# Designing a nanobody against a bacterial nuclear transport factor 2 family protein

The target is a bacterial nuclear transport factor 2 family protein, or possibly one domain of it: MADRDDVLARLGRLEDERAVLRTLHRYCHAIDYGVESEWVDCFTSEGVFDTRYAAGQGMESARYSGRGELAAFIAQHPRAPKTKHKHVIAVPLIDLSGDRADASSYFELLLADDADRRIFAFGRYLDRLERCADGIWRFSLRIAEIESAGTDFPGR

The starting nanobody, numbered sequentially along its chain, is: EVQLVESGGGLVQPGGSLTLSCAASGFTFSDYIMAWYRQAPGKKRELVAGVNDEGRPLYMDSVKGRFTISRDNAKNSVYLQMNSLRAEDTAVYYCAASRFLALFRGYWGQGTLVTVSS

Here is the predicted structure of the unmutated complex.
């Protein structure tokens, strides 16, 4: 009895972890290829995308809150095929608590141009997610903590 | 060499208007997101507005409805039309260029001062 109920509970947690991971992946696919409605749908209706730089890296952070600002952000973001880039995530840690989750992961932004292909930026994502009424996990907060970014201006 | 040169700042009364301009050179302008930032005395530099390579704009809430960003790729220039100016808009305004707005580490211009005096 306890073993059967325990197995079902453990399976539910594994399914939730995979569903959280799917949202992390959806984000990357949508932003790279400019699927704007899919990218916005990764966030809750009042979700926040917050960009932060490690100290001494340049400009101040920017915060985009709610569907309107998120839609404006993604609308101006570069996308395939004109911009050859990939958001690659790795080493996710996911902590579930009921219908909420905290996740952290590394990201690398790959960029290619006529001369070469390179890691243009890296850092980590610090995330809070919620399981929404439709069963989909969405970011209530995604912090992109940029630890390193290259210059945009090519040398010869 | 990469250059960004802002102009058009000045003294204006509350409710007034100004147009800022930024002339760019030394890079393929049409490939870059152009943005305006501002820095008030004693405050951190903040994003005001951006416009991508295809002309799609982004505005921060503090200026939405009052400011309009635009670009002219033939003239390698970006503009910020500022209407309904308020005292809190007083700042040095900087033109900036980047491939990715969220990952800005590109070039800054020297800035142009906007003073809104009551």

All structures and binding effects here are computed predictions, not measurements.

The swap P57L is predicted to have essentially no effect on binding. Neither proline nor leucine at this CDR2 position makes a lasting contact with the target, so the extra hydrophobic surface probably goes unused. The starting design remains the parent, the best design so far and the base for each new variant.

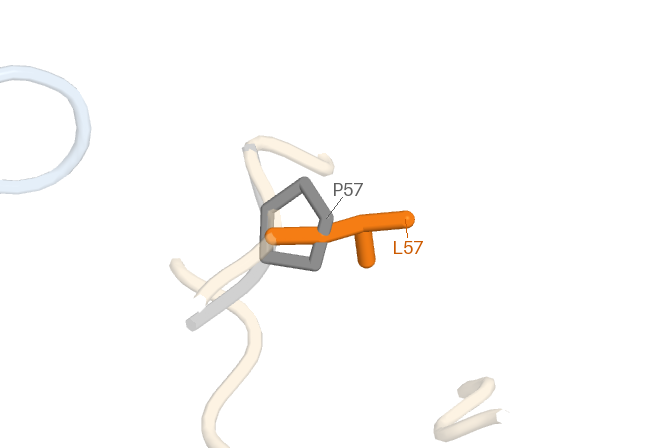
P57L has no target residue near enough to draw; close-ups show the old side chain in gray, the new one in orange and any target residues in blue. These views use one predicted model apiece and draw its polar contacts as dashes; the text goes by what most predictions agree on, which may be fewer bonds.

In simulations of the complex, the variant with S30D and R105W binds about as favorably as the parent. Position 30 in CDR1 has no stable partner either way. In CDR3, R105 hydrogen bonds to the target's Q57 and the backbone of its A149, while tryptophan only grazes target Y53. Those bonds seem dispensable, and the parent stays.

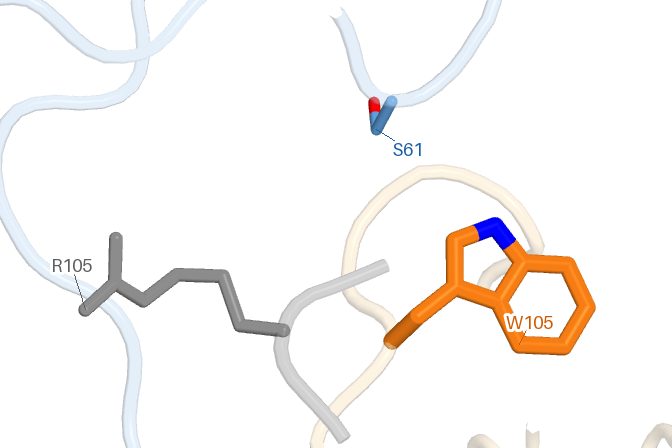
R105W near target S61, with the old binder laid onto the new pose.

If the binder is edited by N52Q and F100T, it is expected to bind far less strongly. In the parent, N52 in CDR2 hydrogen bonds to the backbone of target Q76, and F100 in CDR3 nestles among the target's H77, P78, T83, H85, L109, L111 and F120. The variant cannot be placed reliably. Glutamine may be too long for that bond, or threonine too small for that largely hydrophobic pocket.

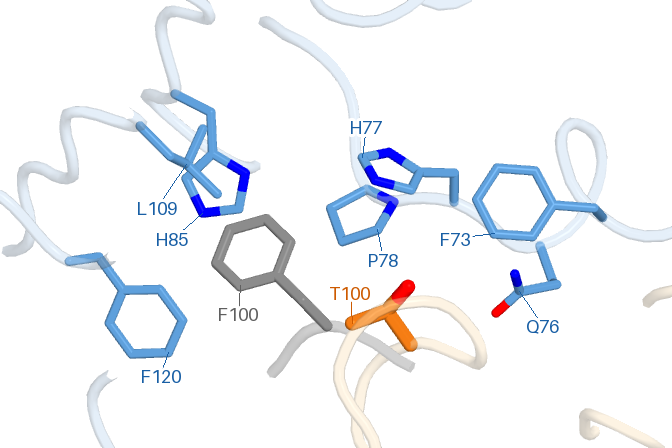
F100T among target residues including H77, P78, H85, L109 and F120.

With A102W and L103F, both in CDR3, the binder's modelled hold on the target loosens. Tryptophan keeps alanine's contact with target F73, reaches T51 and hydrogen bonds to H77. Phenylalanine covers the target's F120, A121 and I146 as leucine does, but the backbone hydrogen bond to target Y53 disappears. Binder L58 also leaves target Y64 and F73, suggesting that the added bulk disturbs the surrounding fit.

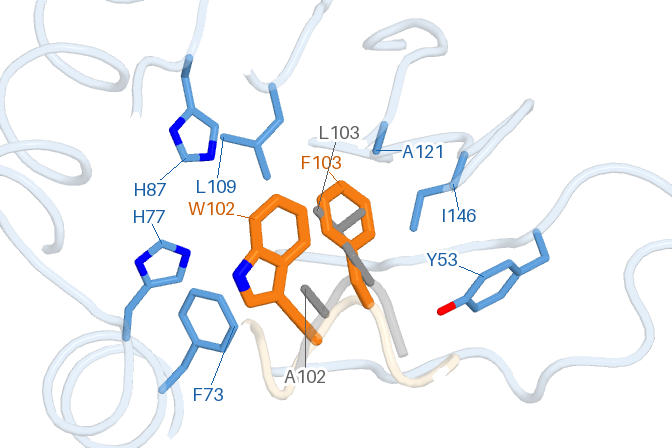
A102W and L103F with target residues including Y53, F73, H77, A121 and I146.

Under R56S and G106Y, predicted binding is worse. R56 in CDR2 forms a salt bridge with target E36 and a hydrogen bond to the backbone of target A75, while G106 in CDR3 just brushes target D152. Serine cannot make a salt bridge, and tyrosine may crowd the loop, but with no dependable model of this complex the cause stays open.

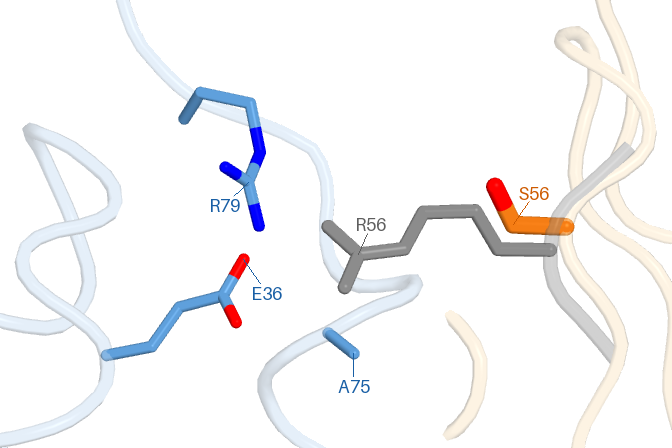
R56S with target E36, A75 and R79.

Introducing S30D alone is expected to leave binding intact. Neither serine nor aspartate engages the target steadily, so the new charge appears to matter little. This also suggests that R105W is close to neutral in the earlier pair. The starting design is still the parent.

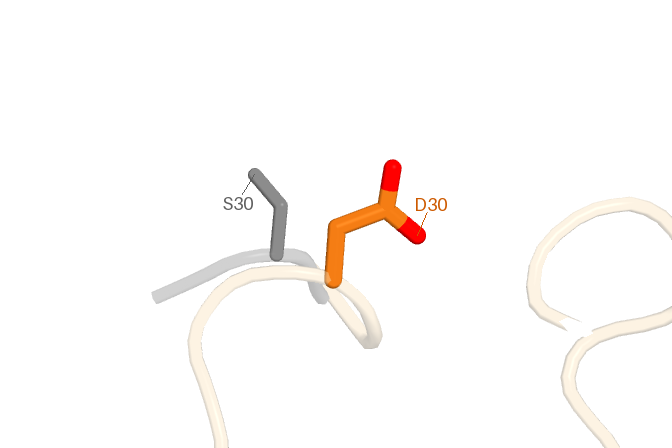
S30D, with no target residue close enough to draw.

Together, F100Y and F104G improve predicted binding, and this CDR3 variant becomes the parent. Y100 lies against the target's L111 and F120, a smaller part of the pocket than phenylalanine covers. G104 preserves the hydrogen bond to target Y53, which comes from the backbone and needs no side chain. Elsewhere, binder S98 loses its bond to target D152. The contacts do not explain the gain, and neither swap can take the credit alone.

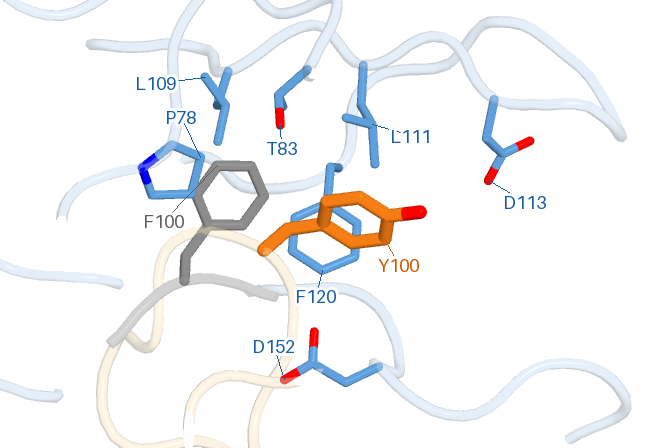
F100Y among target residues including P78, T83, L109, L111 and F120.

In simulations, the variant with L103K and Y107R binds far less favorably than the new parent. Both swaps lie in CDR3. Arginine keeps tyrosine's contact with target F153, but lysine gives up leucine's packing against target I146 and its backbone bond to target Y53, only skimming the target's E60 and Y64. Burying a charge is costly, which makes L103K the likelier cause, though it is not tested alone.

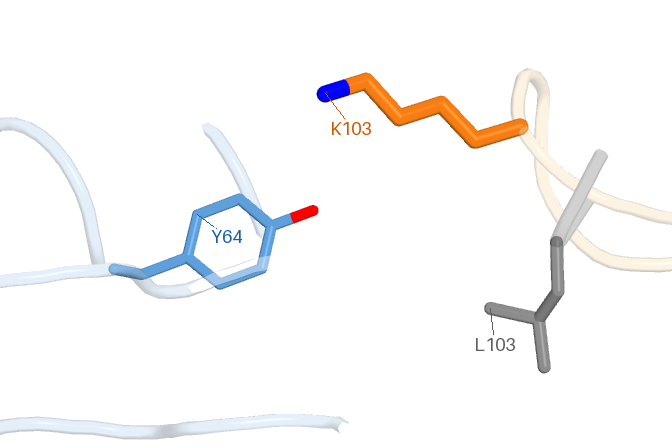
L103K near target Y64, with the old binder laid onto the new pose.

If the binder takes L58R and R99Y, it is predicted to bind much less strongly. In the parent, L58 in CDR2 rests on the target's Y64, A72, F73 and Q76, and R99 in CDR3 meets target D152 through packing and a backbone hydrogen bond. No trustworthy binding arrangement emerges for the variant. A charged arginine may be a poor match for the mostly nonpolar patch under position 58.

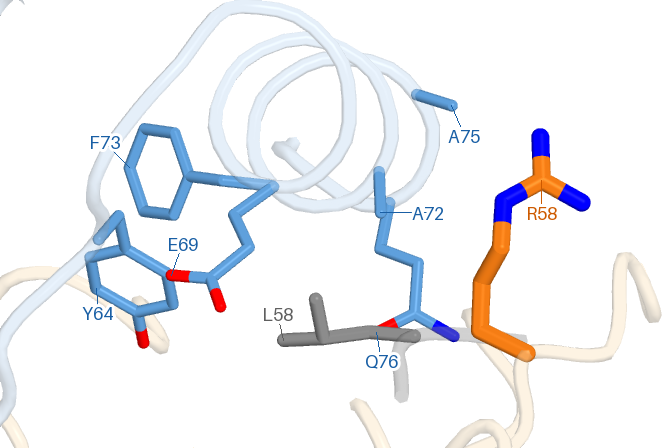
L58R with target residues including Y64, A72, F73 and Q76.

With L58M, the computed hold on the target is about unchanged. Methionine stays on the target's A72 and Q76 but leaves its Y64 and F73, while binder G104 gains a backbone hydrogen bond with target E60. The site seems to accept another hydrophobic side chain of similar size, and the parent keeps its leucine.

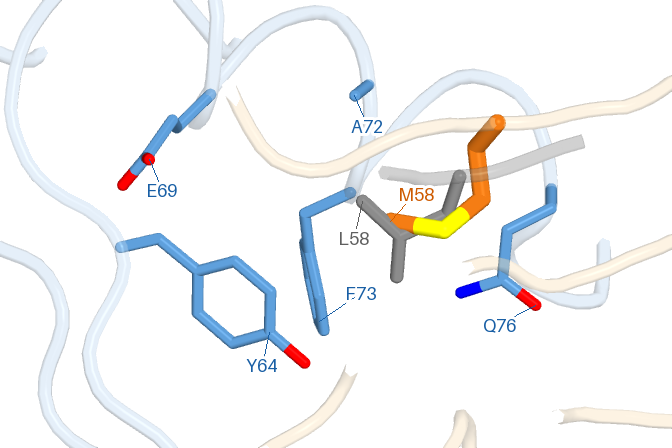
L58M with target Y64, E69, A72, F73 and Q76.

Under F27Y and L101I, modelled binding is worse. In CDR3, L101 hardly reaches target L109, whereas isoleucine settles against target F73 and Q76. In CDR1, position 27 shifts from target F153 to P154, and the binder's V2 and Y32 let go of F153 too. Losing the cluster around that ring may outweigh the new packing, although the swaps cannot be separated.

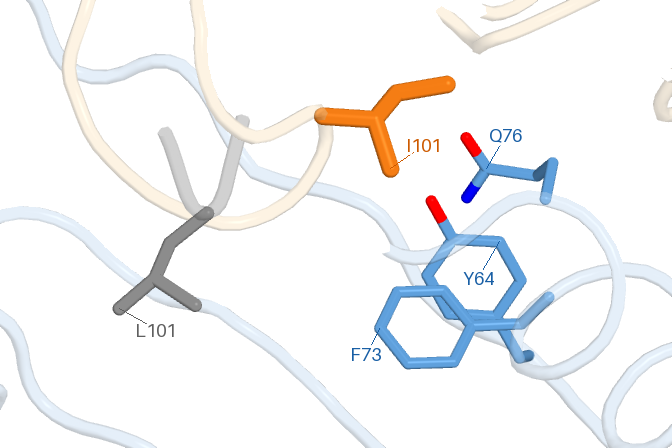
L101I with target Y64, F73 and Q76, the old binder laid onto the new pose.

Introducing N52S and R56Y is expected to lower binding sharply. In the parent, these CDR2 residues hydrogen bond to the target backbone at Q76 and A75, and R56 pairs with target E36. Serine may fall short of its partner, and tyrosine replaces a flexible, charged side chain with a bulky ring. The variant's placement is too uncertain to say which matters.

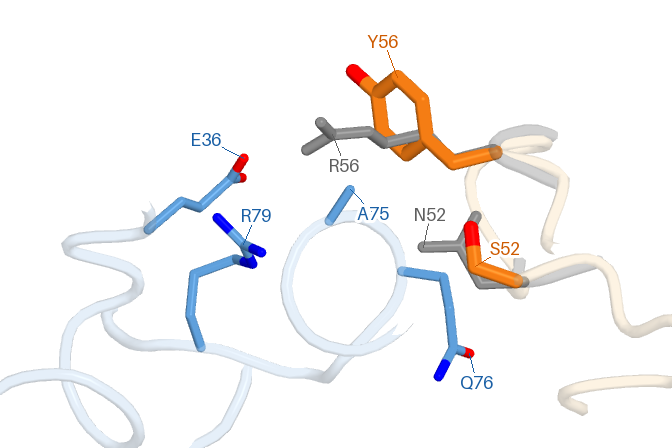
N52S and R56Y with target E36, A75, Q76 and R79, the variant laid onto the parent's pose.

D53V weakens predicted binding. The binder's D53, in CDR2, forms a salt bridge with target K82, and valine finds no lasting contact in its place. As this swap is made alone, the lost charge pair is a plausible cause. Binder Y100 picks up contacts in its pocket, but apparently not enough to compensate.

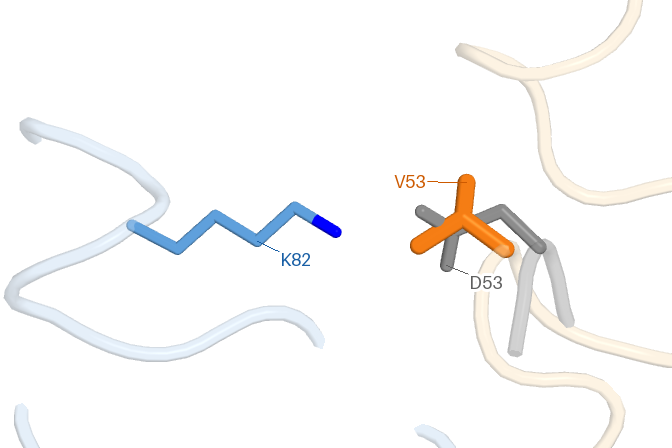
D53V beside target K82.

In the simulated complex, the variant with Y32H and N52L binds far less favorably than the parent. Y32 in CDR1 lies against target D152 and F153 and hydrogen bonds to the D152 backbone, and histidine keeps none of this. L52 touches target A75 and Q76, but its side chain cannot donate asparagine's hydrogen bond. The whole binder sits differently, perhaps because both attachments are disturbed at once.

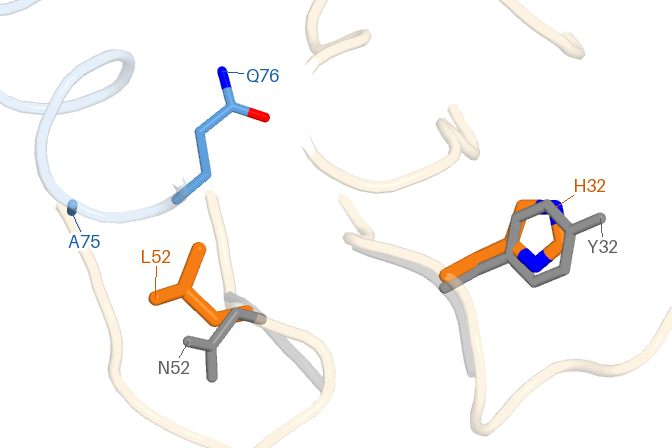
N52L and Y32H with target A75 and Q76, the old binder laid onto the new pose.

If the binder is edited by D53Q, it is expected to bind less strongly. Glutamine is polar but uncharged, and the salt bridge from position 53 to target K82 is lost again. The binder's E54 takes up K82 without restoring predicted binding. Taken with valine, this suggests that position 53 needs a negative charge and that polarity alone is not enough.

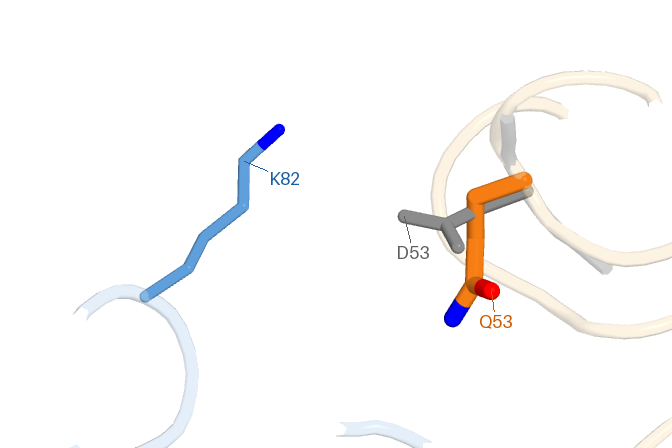
D53Q beside target K82.

With R56S alone, the predicted hold is essentially unchanged, and the parent stays. Serine gives up the salt bridge to target E36 and the bond to target A75, and merely grazes target Q76. Arginine also sits near the target's R79, so relief from repulsion may offset those losses. This casts suspicion on G106Y in the earlier pair, though that variant has a different parent.

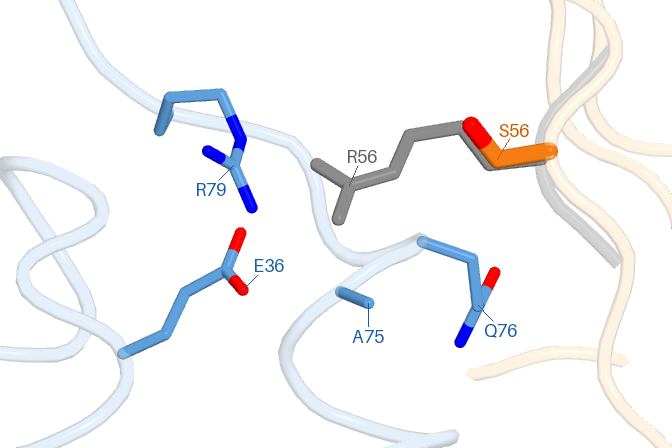
R56S with target E36, A75, Q76 and R79.

Under R99Y, computed binding is better, and the variant becomes the parent. Arginine engages target D152, while tyrosine lies against both D152 and F153 and hydrogen bonds to the F153 backbone. Binder Y32 also gains a bond to that backbone, and framework Y37 meets target E60. An aromatic side chain appears to suit this loop, which has a ring of its own. The result also points to L58R as the problem in the earlier pairing.

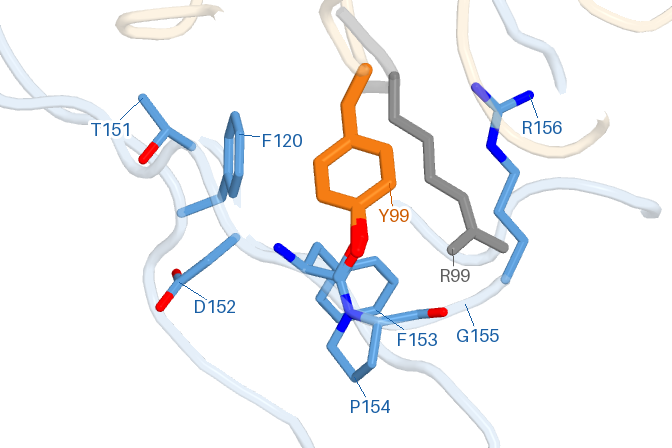
R99Y with target residues including F120, T151, D152, F153 and P154.

Introducing A102L is predicted to lower binding greatly. In CDR3, alanine lightly touches the target's T51, Y53, Y64, F73 and I146. Leucine presses on T51, Y64 and F73 and adds a backbone bond to Y53, but the binder's Y32, Y37 and L47 lose contacts with target F153, E60 and Y64, respectively. As in the variant containing A102W, extra bulk here seems to buy local contact at the expense of the wider fit.

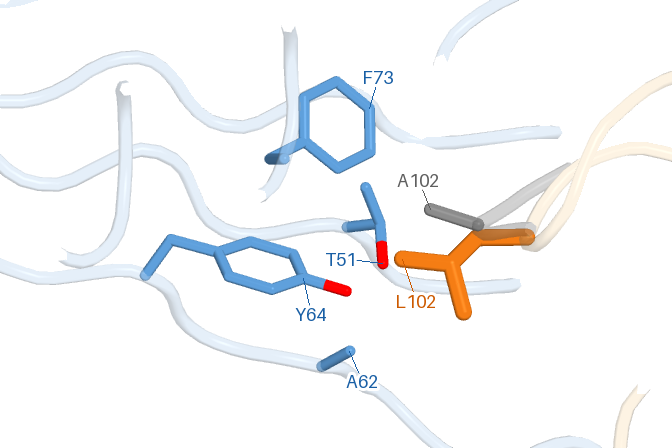
A102L with target T51, A62, Y64 and F73.

The best design overall carries R99Y, F100Y and F104G: EVQLVESGGGLVQPGGSLTLSCAASGFTFSDYIMAWYRQAPGKKRELVAGVNDEGRPLYMDSVKGRFTISRDNAKNSVYLQMNSLRAEDTAVYYCAASYYLALGRGYWGQGTLVTVSS

It is predicted to bind far better than the starting nanobody, with moderate confidence in the modelled interface.

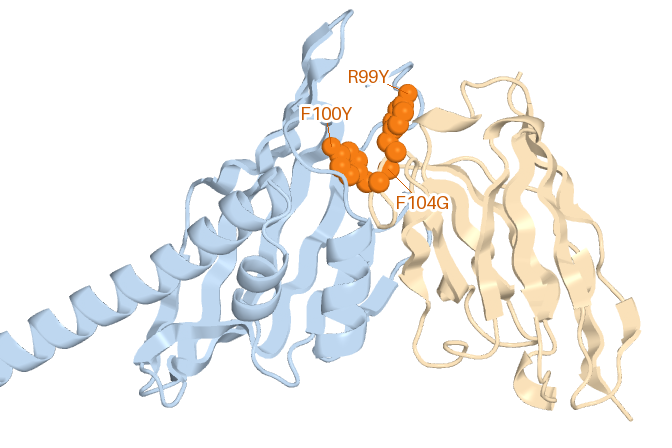
The final complex, with the target in pale blue, the binder in pale orange and the side chains changed by R99Y, F100Y and F104G as orange spheres.

Against this target, the predictions favor a CDR3 that mixes aromatic, hydrophobic and small residues. Tyrosine at 99 engages the target's D152 and F153, and is the only swap that helps when tested alone. An aromatic ring at 100 fits the pocket formed by target H77, P78, H85, L109 and F120, where the final tyrosine also hydrogen bonds to H85. Its benefit is seen only together with glycine at 104, whose backbone bonds to target Y53. Between them, the models favor a small alanine at 102 and, on evidence from paired swaps, a leucine at 103 against target F120 and I146.

In CDR2, they favor aspartate at 53 opposite target K82 and a medium-sized hydrophobic residue at 58, against the target helix bearing A72 and Q76. The binder's N52 and, in CDR1, Y32 both hydrogen bond to the target backbone and look worth keeping, though neither is changed alone. Positions 30, 56, 57 and 105 each tolerate at least one substitution. The predictions argue against adding bulk at 102 or removing the charge at 53, and probably also against shrinking 100 or placing a positive charge at 58 or 103.